How does a binder grip a surface made mostly of proline-rich loops? Proline offers a nonpolar ring but no backbone NH for hydrogen bonding, and the charged residues nearby are costly to bury without partners. This is the problem posed by the target, a PPC domain-containing protein from an Actinomycetes bacterium.

Target sequence: MRTYPSDDGRAAFVSLERDEDLMDGLNLAVAELGFRAATLQVIGGLEEAALGYLDPSTQEYVRTTTGHVEIASGLGNVSVRDGEPFIHLHLVVSGIDGSARGGHAMDGCRAFVVEAYLRELTGPPPVRLPVEGMALKVWPGTPPTAS

Starting binder, 94 residues: GKEEFEERKKDLLEKFKEIAKEVVGDEDFEVYEEKHEEYKDDFEESESIKEFIAILAYFFEEMYYYLYKNGKYDTADEAEKKFSKLLEERLKSQ

A model of the two together, with the target as the first chain:
């Protein structure tokens, strides 16, 4: 993994080496840059992709894997969870026939070529907290009562 | 029932106050008390544990933003860890 930060340090391009795990590489970049809140964009190719779908009936991820794919779209963010930066990333990937599939990026996305952009959101980061009926920690909401 | 619900609210508020007092200094705890007073009616008027926890999370988020904006990043993160763990435990105990 290598970062290419802007002069003001508020944004960076990121590249991964071939065979790096996508999420591990992006987490290293976020840690090196010191970002606690950011937008994230990813394109490239993966030798293998691992995507999740959160089944609302079980509150568990259904994991699927693919072989070599293009990253047609990668969008996500960085926020705080359990006192640390946390990357939330969704991918749309396409195979050789142009068919597309997508989901939550999991561990096991192995890089072929990965080029990312991180832009820091200054000020207090959003925090992810437990909510009733969900396995995920999410940004809270506006309280039910409003003045 | 309603008695059990009111006891759960009291337990959550007491434990949240203990976390705030433990993690923040005396000066910042005064800010906690002022903010708690602003939300007091919302806490009392809540009609479900889900609603009450949503209000409590929003209140915590304001404390986190206060600590962060005052450069108390480690304090804010420690408070977030402990508060998140409290919520996790209390949601599972139901």

All structures and binding effects here are computational predictions, not measurements. The binder meets the target through helices 3 and 4. Each variant makes replacements in the best binder so far, the template, and is compared with it.

## Variant 1

Is this binder improved by Asp42Gln and Phe83Trp? It appears not; predicted binding worsens.

In the template, Asp42 only grazes target Thr145, while Phe83 on helix 4 rests against target Leu129. The larger indole may not fit there, but the variant cannot be placed reliably, so the cause stays uncertain.

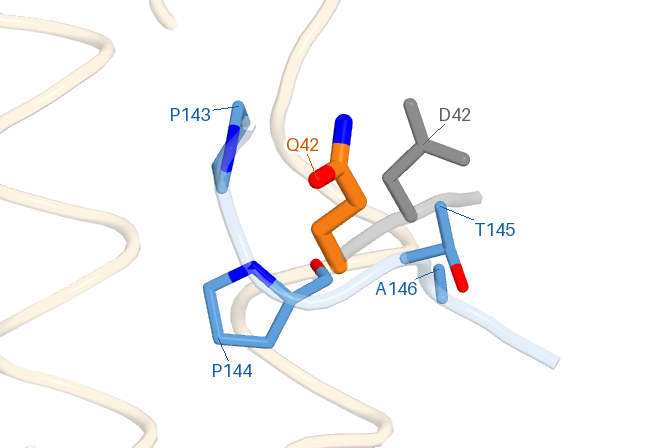
Asp42Gln near target Pro143 to Ala146, with the old side chain gray, the new one orange and target residues blue. Each close-up shows one of several predicted models, with close polar atoms joined by dashes; some don't hold up in repeat predictions, and the text doesn't count them.

## Variant 2

Is the Asp42Ala, Tyr65Asn variant predicted to bind more strongly? Yes, it appears to, and it becomes the template.

Ala42 on helix 2 has no lasting contact, and Asn65 on helix 3 meets target Pro124 as tyrosine did. Binder Lys81 loses target Gly83. These contacts do not explain the gain.

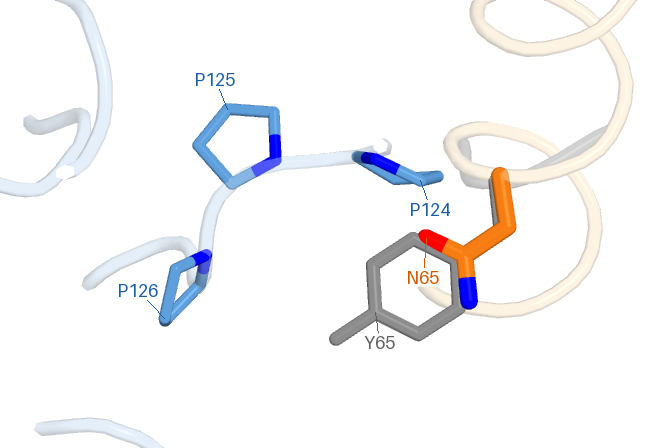
Tyr65Asn beside target Pro124, Pro125 and Pro126.

## Variant 3

Does the Lys69Arg, Glu80Ala variant lose affinity? No, it gains predicted affinity, and both replacements are kept.

Arg69 retains the contact with target Pro124. Glu80 on helix 4 hydrogen-bonds to the backbone of target Asp82 and Gly83, but sits near Asp82's negative charge. Alanine gives up those bonds and removes the repulsion, plausibly a profitable trade, though arginine may also contribute.

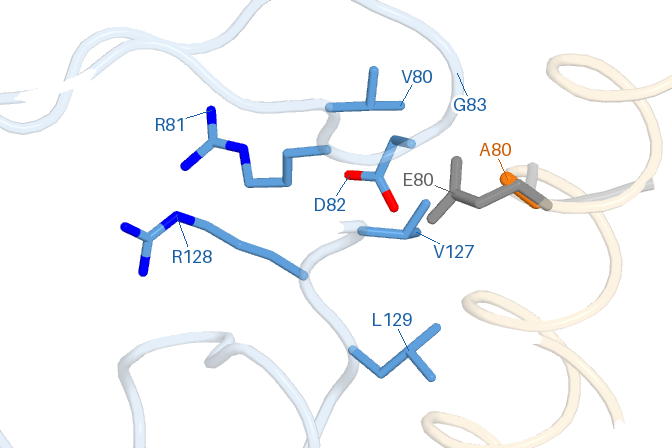
Glu80Ala among target Asp82, Gly83 and Val127.

## Variant 4

Do Ile55Tyr and Asp74Gln strengthen, weaken or preserve binding? They preserve it, by this estimate, and the template stands.

Ile55 and Asp74 are marginal to the interface. Tyr55 still only brushes target Pro144, and Gln74 loses a faint contact with target Arg36. Binder Tyr58 gains target Gly141 and Thr142 without evident benefit.

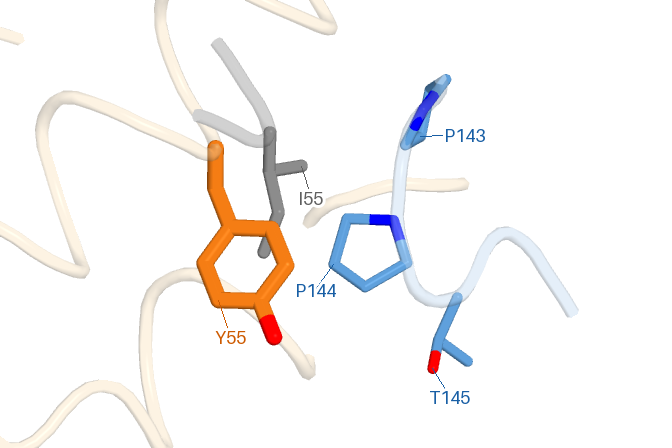
Ile55Tyr near target Pro143, Pro144 and Thr145.

## Variant 5

Might the Asp11Ser, Ala42Asp variant be expected to bind more poorly? No; binding should be similar, and neither replacement is kept.

Position 11 on helix 1 makes no regular contact, and position 42 merely skims the target's tail. That restoring Asp42 seems harmless hints that Tyr65Asn mattered more in variant 2.

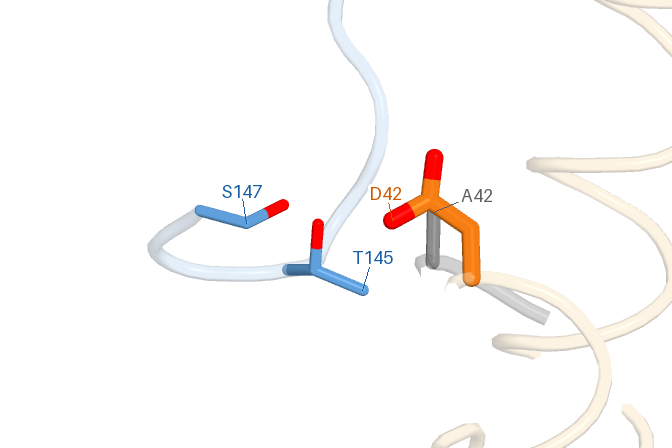
Ala42Asp near target Thr145 and Ser147.

## Variant 6

Is the binder improved by Ala57Ser, Tyr58Ala and Gln94Asn? It appears so in the prediction, and all three carry forward.

On helix 3, Ser57 keeps target Pro140 and Ala58 keeps target Pro143, so that contact needs no aromatic ring. Terminal position 94 stays unengaged. Binder Phe60 gains target Leu129 while binder Glu51 loses target Pro144, suggesting that the helix settles differently.

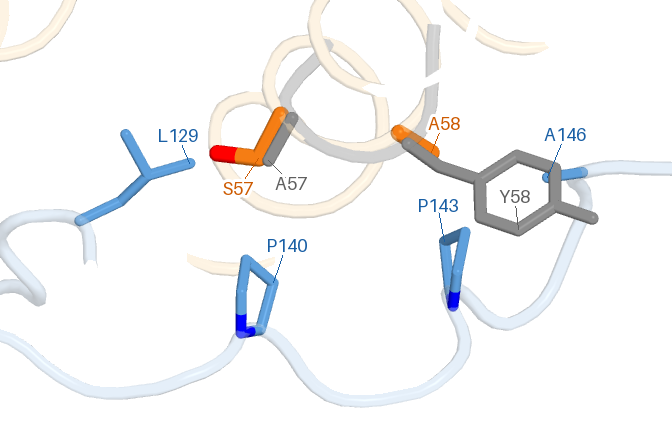
Ala57Ser and Tyr58Ala with target Leu129, Pro140 and Pro143.

## Variant 7

Is the Glu51Arg, Phe60Leu variant predicted to bind more strongly? No, it appears to bind more weakly.

Position 51 stays peripheral. Leu60 loses the phenylalanine's contact with target Leu129, as does binder Phe83, and binder Glu88 packs less against target Lys137. The smaller side chain may loosen a shared hydrophobic cluster.

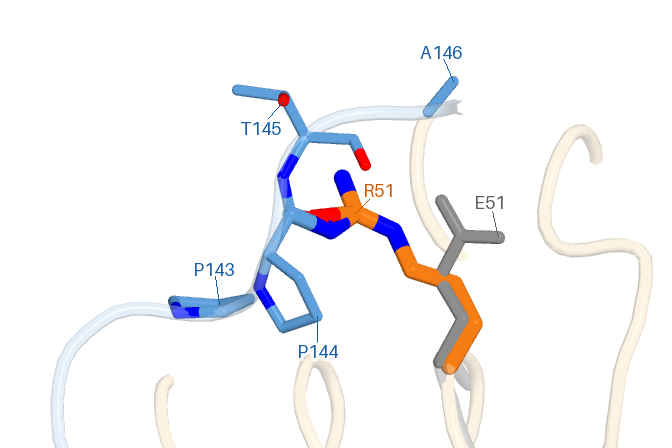
Glu51Arg near target Pro143 and Pro144.

## Variant 8

Does the Lys50Arg, Glu88Leu variant lose affinity? Yes, a loss is predicted.

Either residue at position 50 hardly reaches target Glu132. Leu88 on helix 4 still lies against target Pro130 and Lys137 but cannot form glutamate's salt bridge to the lysine, a likely cost. Binder Phe60 also loses target Leu129.

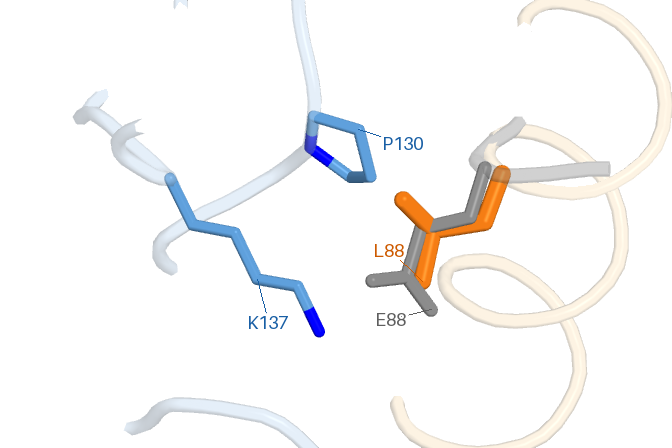
Glu88Leu beside target Pro130 and Lys137.

## Variant 9

Do Arg69Gln and Asp77Gly strengthen, weaken or preserve binding? They weaken it greatly, by this estimate.

Gln69 still meets target Pro124. Asp77 on helix 4 forms a salt bridge with target Arg36 and rests on target Gly83; glycine loses the bridge and most of the packing. It may also destabilize the helix, though the two replacements' effects cannot be separated.

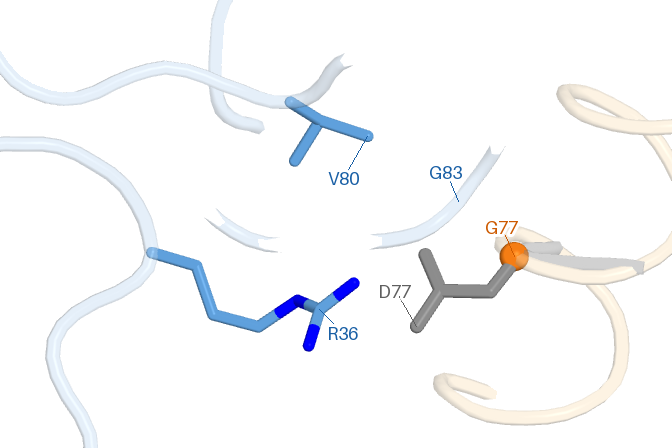
Asp77Gly with target Arg36, Val80 and Gly83.

## Variant 10

Might the Glu61Met, Asp77Phe variant be expected to bind more poorly? No; binding should be similar, so the template stays.

Phe77 trades the salt bridge for packing against target Arg36, Val80 and Pro125. Met61 keeps target Pro140 and adds Val127, and binder Tyr64 gains a hydrogen bond to the target's Pro125 backbone. The new contacts may offset the lost charge pair.

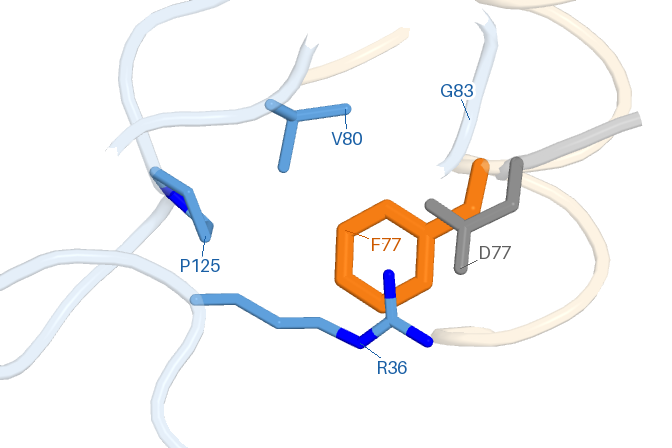
Asp77Phe with target Arg36, Val80 and Pro125.

## Variant 11

Is the binder improved by Ile49Tyr, Tyr64Asp and Asp77Ser? It appears not; predicted binding worsens sharply.

No dependable bound arrangement emerges. In the template, Ile49 is peripheral, Tyr64 covers target Pro125 and Val127, and Asp77 pairs with target Arg36. Putting a charge on that nonpolar patch while removing the salt bridge could explain the drop.

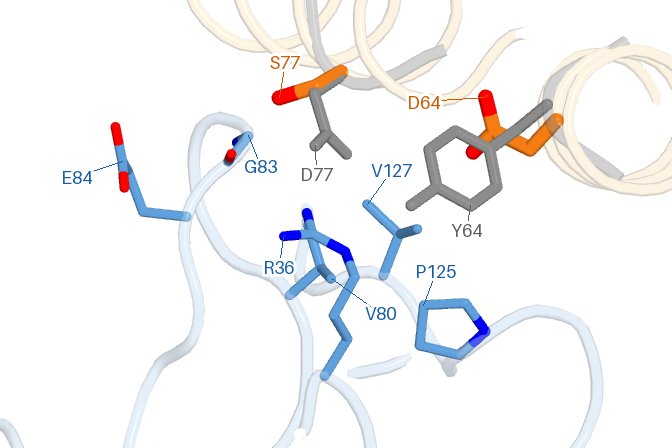
Tyr64Asp and Asp77Ser, overlaid on the template's pose, with target Arg36, Pro125 and Val127.

## Variant 12

Is the Glu88Asp, Leu91Ile variant predicted to bind more strongly? No, it appears comparable and is not kept.

The shorter Asp88 packs less against target Lys137 but preserves the salt bridge. Ile91, like leucine, contacts target Pro130, Val131 and Glu132. Conserving charge and hydrophobicity seems sufficient here.

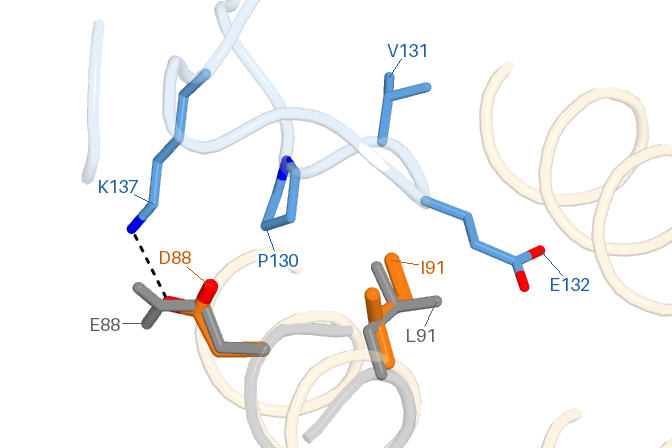
Glu88Asp and Leu91Ile with target Pro130, Val131, Glu132 and Lys137.

## Variant 13

Does the Arg69Ala, Leu87Met variant lose affinity? Yes, computed affinity falls.

Ala69 no longer reaches target Pro124, whereas Met87 keeps leucine's contact with target Pro130. The shortened side chain is the more visible cause, although methionine's flexibility could also cost something.

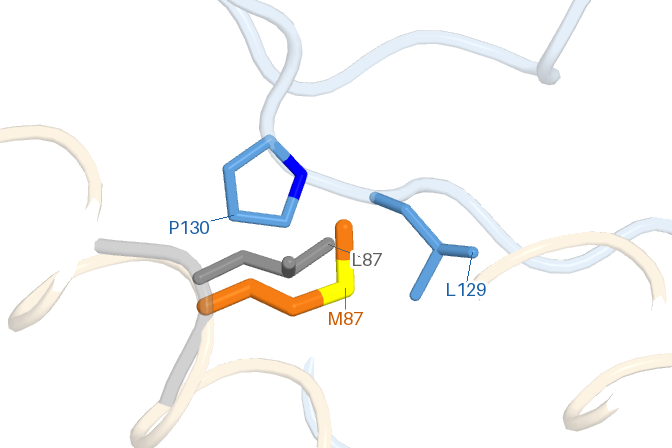
Leu87Met beside target Leu129 and Pro130.

## Variant 14

Do Asp26Glu, Leu87Ile and Leu91Ile strengthen, weaken or preserve binding? They preserve it, by this estimate, leaving the template unchanged.

Position 26 lies outside the interface. Both isoleucines maintain the leucines' contacts around target Pro130, so this patch seems to accept either shape, though binder Glu88 packs less against target Lys137.

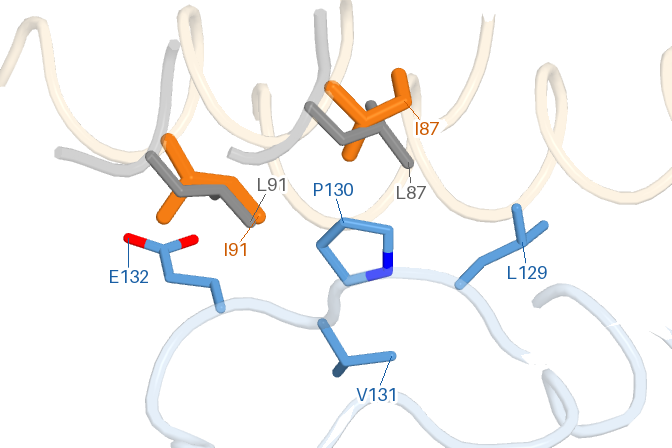
Leu87Ile and Leu91Ile along target Leu129 to Glu132.

## Variant 15

Might the Asn65Ile, Tyr68Leu variant be expected to bind more poorly? Yes, much poorer binding is expected.

Ile65 retains target Pro124. Tyr68 on helix 3 spans target Gly123, Pro124 and Pro125, but leucine reaches only the prolines; binder Phe60 also loses target Leu129. Aromatic faces stack well on proline, which may favor tyrosine, though Ile65 could share responsibility.

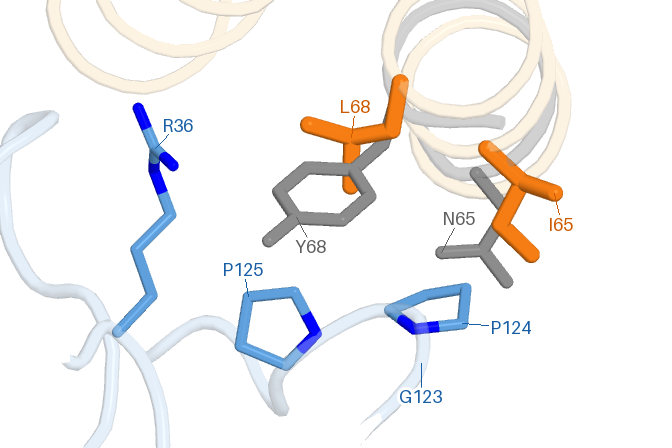
Asn65Ile and Tyr68Leu with target Gly123, Pro124 and Pro125.

## Variant 16

Is the binder improved by Phe16Tyr, Ala54Leu and Glu62Asp? It appears so as modelled, and this becomes the template.

Positions 16 and 62 have no consistent target contact. Ala54 on helix 3 scarcely reaches target Pro143, whereas leucine covers target Gly141, Pro143 and Pro144. Binder Glu51 and Phe60 gain packing while Glu61 and Glu88 lose some. Added nonpolar burial is a plausible explanation, though no replacement is tested alone.

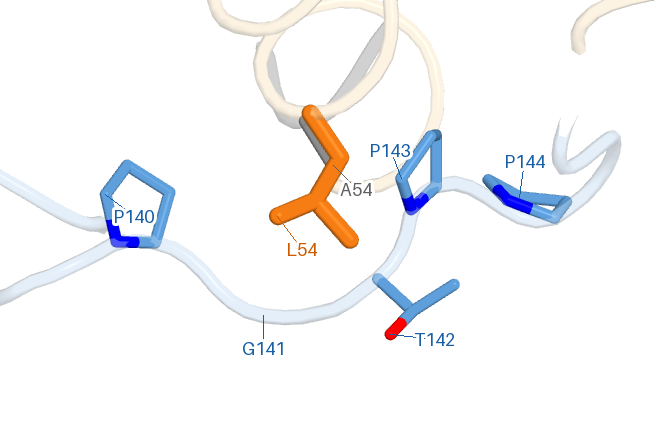
Ala54Leu against target Pro140 to Pro144.

## Variant 17

Is the Ile49Met, Leu87Tyr, Glu88Leu variant predicted to bind more strongly? No, it appears to bind far more weakly.

Position 49 remains marginal, and Leu88 again forfeits the salt bridge to target Lys137. Tyr87 keeps target Pro130, but binder Leu91 loses target Pro130, Val131 and Glu132, perhaps because the bulky ring props the helix away.

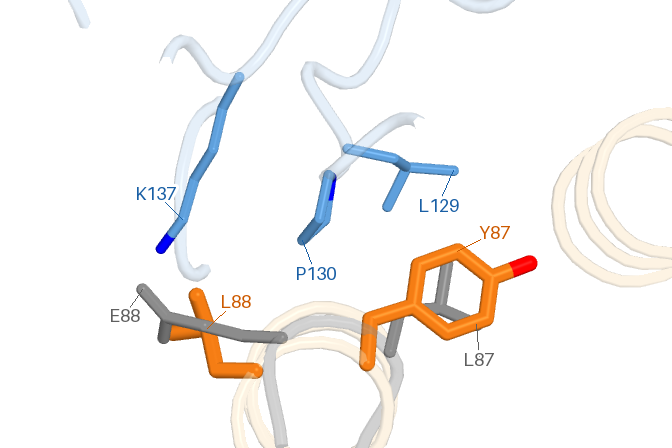
Leu87Tyr and Glu88Leu with target Leu129, Pro130 and Lys137.

## Variant 18

Does the Arg69Met, Asp74Tyr variant lose affinity? Yes, predicted affinity is lost.

Met69 still meets target Pro124, and position 74 engages the target in neither form, so the contacts offer no clear explanation. Every variant replacing Arg69 fares worse, though each carries a second change.

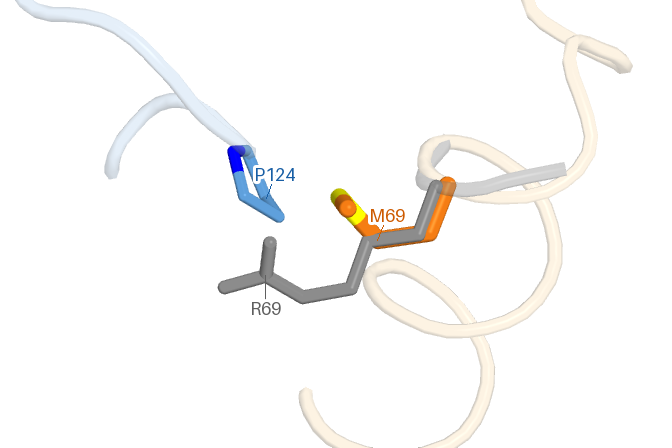
Arg69Met beside target Pro124.

## What the target asks of a binder

The best design is variant 16, which also carries the replacements of variants 2, 3 and 6. It is predicted to bind far better than the start, with a confidently modelled interface.

Final sequence: GKEEFEERKKDLLEKYKEIAKEVVGDEDFEVYEEKHEEYKDAFEESESIKEFILILSAFFEDMYNYLYRNGKYDTADEAAKKFSKLLEERLKSN

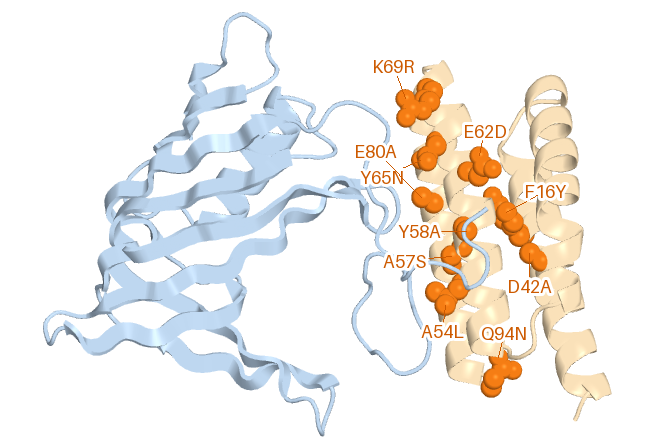
The final complex, with the target pale blue, the binder pale orange and side chains that differ from the start as orange spheres.

On helix 3, the predictions favor covering the target's prolines: Leu54 against Pro143 and Pro144, small residues at 57 and 58 against Pro140 and Pro143, and Tyr64, Asn65, Tyr68 and Arg69 around Pro124 and Pro125. Binder Phe60 and Phe83 share target Leu129.

On helix 4, they favor leucine or isoleucine at 87 and 91, an acid at 88 for target Lys137, and alanine over glutamate at 80, near target Asp82. Position 77 suits aspartate for target Arg36, although phenylalanine is tolerated alongside Met61.

Because replacements come in groups, the cautions are inferences. The predictions argue against glycine or serine at 77, leucine at 88, larger rings at 83 or 87, losing Arg69, and removing the aromatic rings at 60, 64 or 68.